# Substitutions in a minibinder against PM0491

The target is the uncharacterized protein PM0491 from Pasteurella multocida.

Target sequence: MQLVFSYIEHKSQVIPVCFWKENHQLHPLTGYLNDPMGGLNYFAFLDKVLSMLRDEDIQQGDISSNSWGVEIHGDQVYFCFLFAQEDTSLHFALSRAVLIDILVLWLAFRSQKPVAGYQEVLSFAEA

Starting binder sequence: DVERWEPSPENPNVVFLSVSKTKDGYVVQLILEDEDGEIHTETYELEIEDQDPDELTVIDEDGEEIVLLKIEN

A model of the two together, with the target as the first chain:
């Protein structure tokens, strides 16, 4: 599985997006990464999420975005679509440690000067 | 099983989109540029009985139609 971070050009702007290379279908992880609460607050949101994930005293925690329910449960993180939480096709679970690694790289990707067409590809072994 | 979608040419403000087919319809994530140039992410749930098989219509918060066209299925 390959997660893609990409800068795409739209009109006069260069915008970061995240998607799965093999499948551009909406997925809870990419949906969450693309679901900021506005440009000005997104870095603050990611910093808060990372600080909660890194805090070993937090064994249960809510790191949801506007549309994606994301909850810390021990060493796992669980995703759902907030507006249809019973829909198991949009459920996803990820190691807490792996999510930290992804968010560190996503934050770093978004913190550099945008260059249209620039991409970073993250490869994950399938469990 | 994987369906690909693109915005209609009549909707030039769609920056990026992702679609998932669900049991009862679709869930659509749109990254949009508004008239002030601000980037917004909006996610919509659409019911299948309200949709054309090759064309999805999303009604945004302002009542504007955003049309998505199927391209690979």

All structures and changes in binding described here are computed predictions, not measurements.

## Mutant 1: Ile39Lys

The starting design is our first reference. In its fourth strand, Ile39 rests against target Ile15. Does Ile39Lys strengthen binding?

Result: No, predicted binding gets much weaker. Lysine still touches Ile15 and adds a hydrogen bond to target Gln13, but nearby contacts rearrange. A charge probably sits poorly beside the nonpolar Ile15.

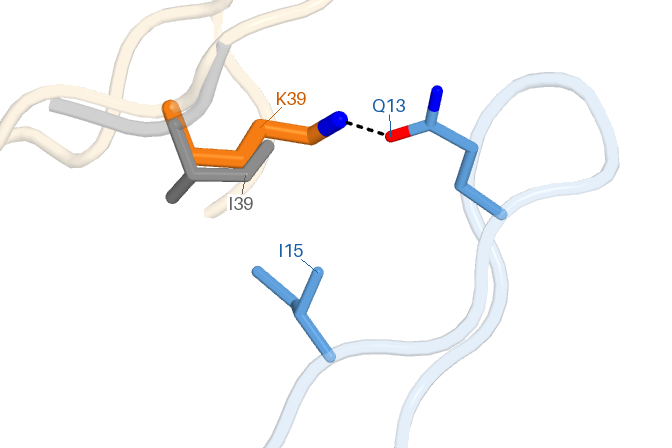
Ile39Lys, with the old side chain gray, the new one orange, and target Gln13 and Ile15 blue. Here and below, any dashes link polar atoms that lie close in one sampled model; the text follows the consensus of the predictions, so the two can differ.

## Mutant 2: Arg4Leu and Glu61Asp

Neither binder loop residue has a stable target contact. Do Arg4Leu and Glu61Asp impair binding?

Result: No, predicted binding is left intact, and the reference stays. Leu4 only grazes target Asn23, and Asp61 remains unengaged. New contacts from the binder's fourth strand to target Met37 and Gly38 bring no evident benefit.

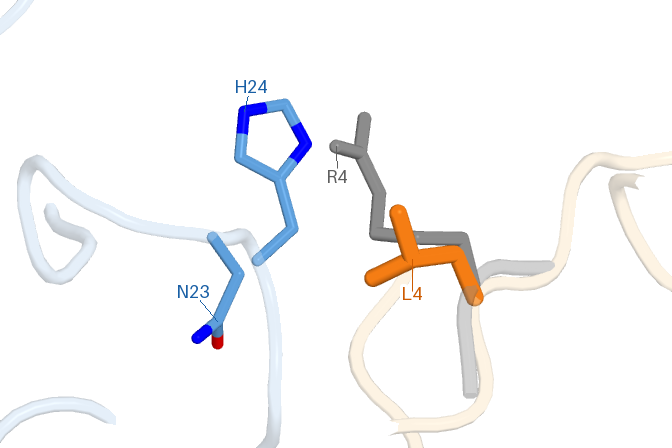
Arg4Leu beside target Asn23 and His24.

## Mutant 3: Glu45Leu and Asp54Glu

Binder Glu45, in the fourth strand, skims target Phe81, Phe83 and Ala84, while loop residue Asp54 has no lasting contact. Does the double mutant retain, exceed or fall short of the reference's binding?

Result: It exceeds it in the prediction and becomes the reference. Leu45 lightly touches the same residues, Glu54 finds no partner, and binder Thr43 now meets target Ser67. Leucine plausibly suits this hydrophobic patch better than a carboxylate, though neither substitution is tested alone.

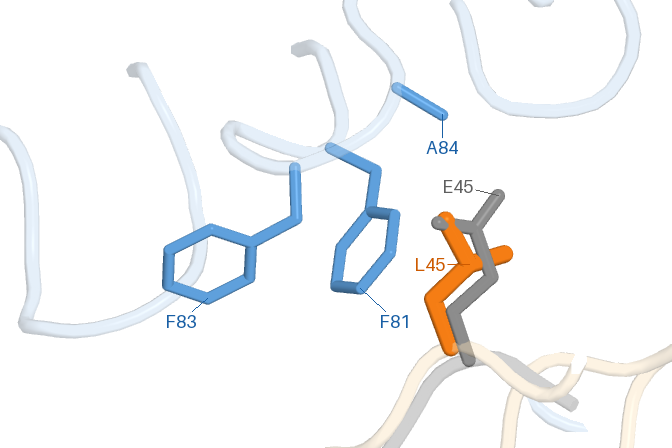
Glu45Leu beside target Phe81, Phe83 and Ala84.

## Mutant 4: Ser18Gln

Binder Ser18, in the second strand, touches target Leu26 and hydrogen-bonds to the backbone of target His24. In the model, does Ser18Gln tighten or loosen the complex?

Result: Neither, so the reference stands. The longer glutamine lies against both residues and hydrogen-bonds to target Thr30 instead. Trading one bond for another may simply break even.

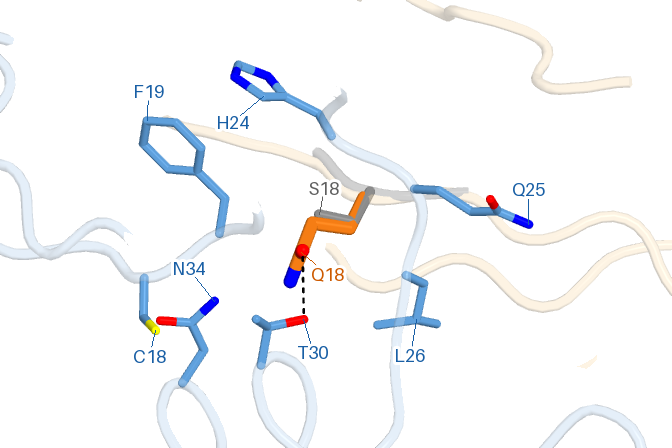
Ser18Gln among target residues including His24, Leu26 and Thr30.

## Mutant 5: Val14Asn and Gly37His

Binder loop residue Val14 brushes target His10, and the backbone of Gly37, in the fourth strand, hydrogen-bonds to target Gln13. Do Val14Asn and Gly37His strengthen binding?

Result: No, predicted binding gets much weaker, and the binder cannot be placed reliably. Histidine may crowd a spot suited to glycine, or polar asparagine may unsettle the loop.

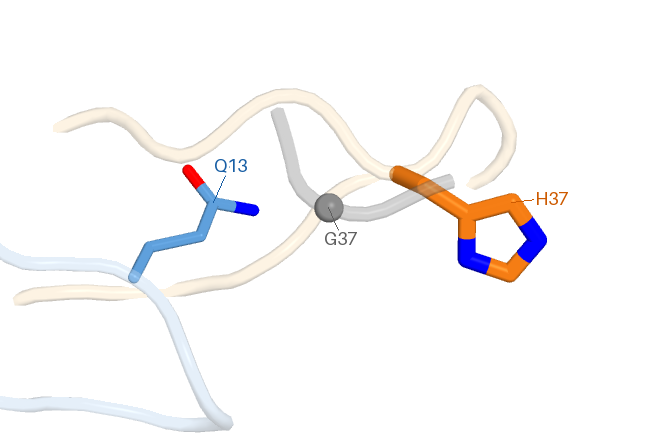
Gly37His beside target Gln13.

## Mutant 6: Ser18Gln and Val67Ile

Binder Ser18 contacts target His24 and Leu26, whereas Val67, in the sixth strand, has no consistent partner. Do Ser18Gln and Val67Ile impair binding?

Result: No, modelled binding is about the same, and neither is kept. Gln18 again swaps its His24 hydrogen bond for one to target Thr30, apparently an even trade, and Ile67 stays out of the interface.

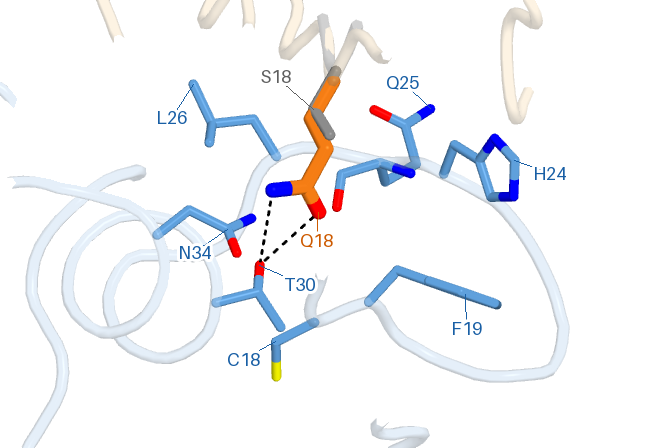
Ser18Gln with its target neighbours, including His24, Leu26 and Thr30.

## Mutant 7: Ser20Val

Binder Ser20, in the second strand, makes only glancing contact with target Gln25, Leu26 and Leu90. Does Ser20Val match, exceed or fall short of the reference?

Result: Its predicted binding slightly exceeds the reference's, and valine is carried forward. Val20 settles against Gln25 and Leu26, although binder Val27 loses touch with Leu90. Valine is nonpolar and favours strands, which probably helps beside Leu26.

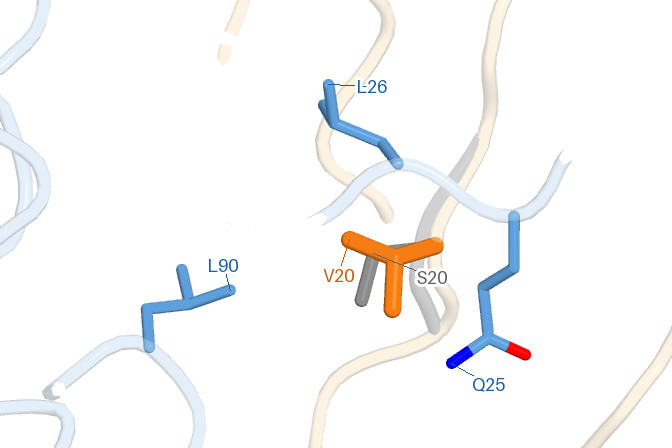
Ser20Val beside target Gln25, Leu26 and Leu90.

## Mutant 8: Gln29Trp and Leu45Thr

Binder Gln29, in the third strand, touches target Leu26 and hydrogen-bonds to target Asn34 and the Gly31 backbone. Binder Leu45 now rests on target Phe81. Do Gln29Trp and Leu45Thr tighten or loosen the modelled complex?

Result: They loosen it greatly, leaving no trustworthy bound arrangement. Tryptophan may be too bulky against the target helix, and threonine offers Phe81 less nonpolar surface. Either could be responsible.

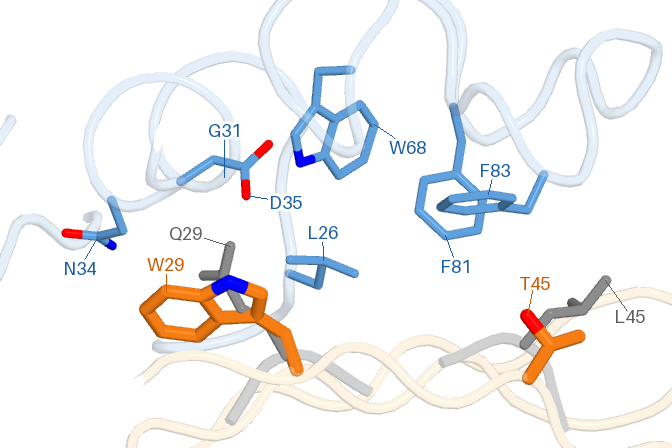
Gln29Trp and Leu45Thr with target residues including Leu26, Gly31, Asn34 and Phe81.

## Mutant 9: Val2Ile and Ile39Tyr

Binder loop residue Val2 touches target Asn23, and binder Ile39 touches target Ile15. Do Val2Ile and Ile39Tyr strengthen binding?

Result: No, predicted binding stays about the same, so the reference holds. Ile2 also reaches target Gln25. Like lysine earlier, Tyr39 keeps Ile15 and hydrogen-bonds to target Gln13, so its uncharged ring may explain why it fares better.

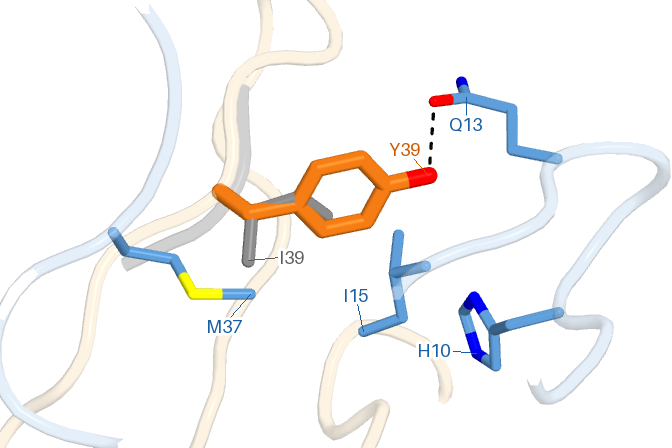
Ile39Tyr beside target His10, Gln13, Ile15 and Met37.

## Mutant 10: Asn13Tyr and Thr41Lys

Binder loop residue Asn13 hydrogen-bonds to target Lys11. Thr41, in the fourth strand, bonds to the target's Asn34 backbone and touches Asp35 and Pro36. Do Asn13Tyr and Thr41Lys impair binding?

Result: No, computed binding holds level, and neither is adopted. Tyr13 grazes target His10, while Lys41 keeps Pro36 but approaches the similarly charged target Arg110. The lost hydrogen bonds may be dispensable, or offset by new ones elsewhere.

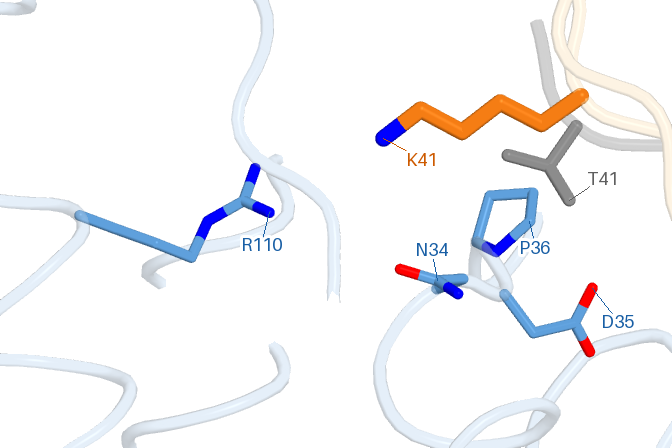
Thr41Lys beside target Asn34, Asp35, Pro36 and Arg110.

## Mutant 11: Val19Phe and Ile39Thr

Binder Val19, in the second strand, pairs backbone to backbone with target Leu26, and binder Ile39 leans on target Ile15. Does this mutant retain, exceed or fall short of the reference's binding?

Result: It is predicted to fall short. Both contacts survive, but others vanish, including the bond from binder Gln29 to target Asn34. Threonine may cover Ile15 less well, or phenylalanine's bulk may shift the strands.

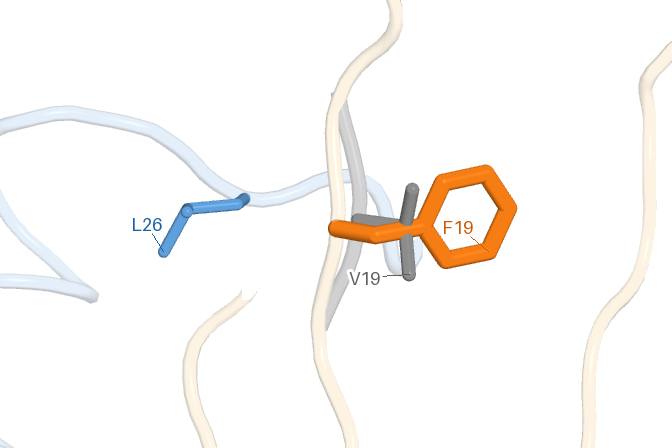
Val19Phe beside target Leu26.

## Mutant 12: Val15Leu and Val27Ala

Binder Val15, in the second strand, nestles against target Ile8, His10 and Ile15. Val27, in the third, meets target Leu26 and Phe81. In the model, do Val15Leu and Val27Ala tighten or loosen the complex?

Result: Neither, and the reference remains. Leu15 loses Ile8 and Ala27 loses Leu26. Both stay nonpolar and keep their other partners, which may be enough.

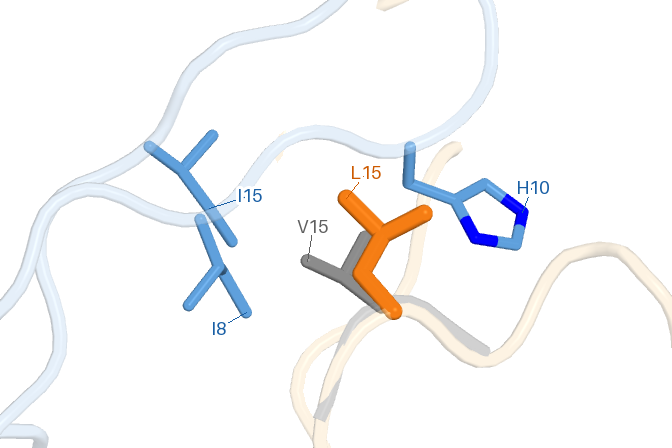
Val15Leu beside target Ile8, His10 and Ile15.

## Mutant 13: Pro7Ala and Leu17His

Binder Pro7 and Leu17, in the first and second strands, make no persistent target contact. Do Pro7Ala and Leu17His strengthen binding?

Result: Yes, predicted binding strengthens slightly, and both join the reference. Neither new residue engages the target. Binder Ser18 gains a hydrogen bond to the target's Leu26 backbone, but that also appears in mutants that do not improve, so the contacts leave this gain unexplained.

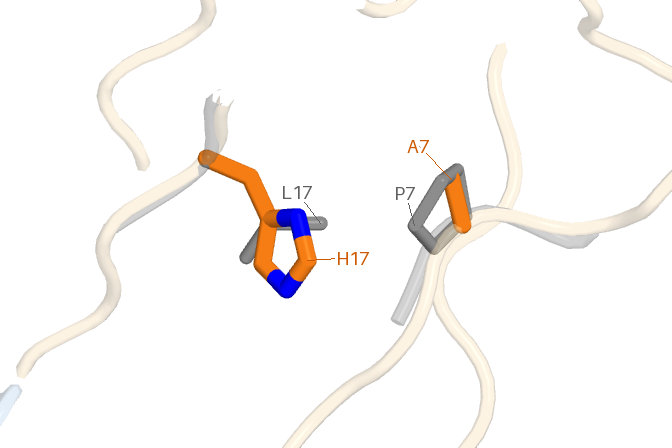
Pro7Ala and Leu17His, with no target residue near enough to draw.

## Mutant 14: Pro12Asp and Ser18Gln

The backbone of binder loop residue Pro12 hydrogen-bonds to target His10, and binder Ser18 bonds to the target backbone at His24 and Leu26. Do Pro12Asp and Ser18Gln impair binding?

Result: No, predicted binding is essentially unchanged, and the reference stays. Asp12 keeps the His10 bond and forms a salt bridge with target Lys11, which loses its bond to binder Asn13. Gln18 again switches to target Thr30. These exchanges seem to cancel.

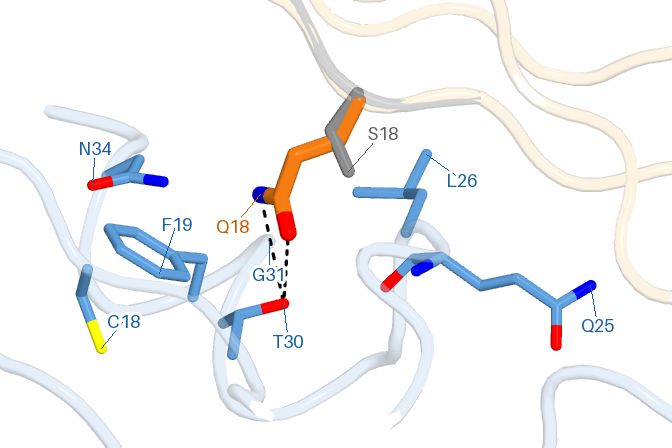
Ser18Gln among target residues including Gln25, Leu26 and Thr30.

## Mutant 15: Pro12Gln and Gln29Met

Binder Pro12 hydrogen-bonds to target His10, and binder Gln29 to target Gly31 and Asn34. Do Pro12Gln and Gln29Met retain, exceed or fall short of the reference's binding?

Result: They retain it in the prediction and are not carried forward. Gln12 preserves the backbone bond. Met29 gives up glutamine's hydrogen bonds but lies against target Leu26 and Asn34, suggesting that fit matters more here than polarity.

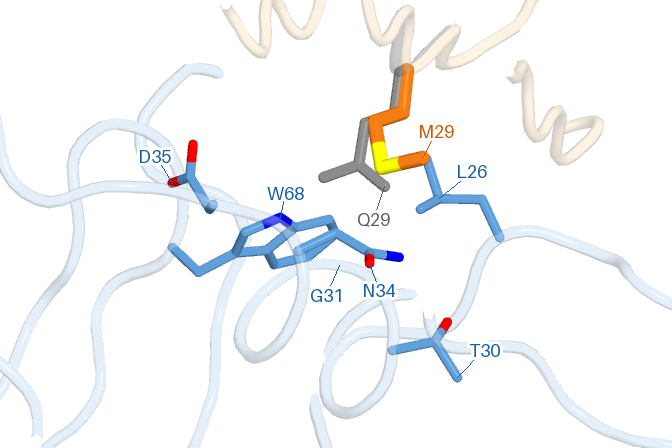
Gln29Met among target residues including Leu26, Gly31 and Asn34.

## The final design

The best design is mutant 13, carrying Pro7Ala, Leu17His, Ser20Val, Glu45Leu and Asp54Glu. It is predicted to bind far better than the start, with a confidently modelled interface.

Final binder sequence: DVERWEASPENPNVVFHSVVKTKDGYVVQLILEDEDGEIHTETYLLEIEDQDPEELTVIDEDGEEIVLLKIEN

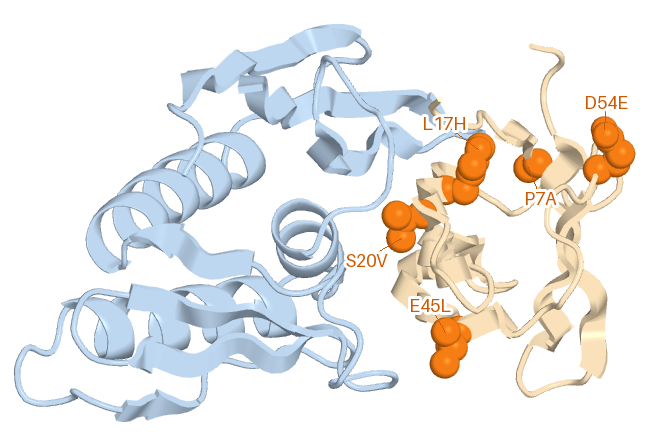
The final complex, with the target pale blue, the binder pale orange and the side chains that differ from the start as orange spheres.

## What this target wants from a binder

The predictions favour strands that lay nonpolar side chains on the target's hydrophobic patches. Binder Val15, Phe16 and Ile39 cover the region around target Ile8, Ile15 and Phe19. Binder Val20, Val27 and Leu45 cover target Leu26 and Phe81. Valine at 20 gives a small benefit alone, while leucine at 45 is the likely but unproven source of a clearer gain.

Hydrogen bonds appear to align these strands: binder Ser18 and Val19 hold the target backbone around Leu26, and binder Glu33 and Gly37 engage target Gln13. New polar contacts from binder positions 12 and 18 displace existing ones without improving predicted binding.

The models favour a sizeable, uncharged, largely hydrophobic residue at binder position 39 and a flexible one, glutamine or methionine, at 29. They argue most directly against lysine at 39. With less certainty, because these substitutions come in pairs, they also disfavour bulky rings at 19, 29 and 37, threonine at 39 and 45, and asparagine at 14.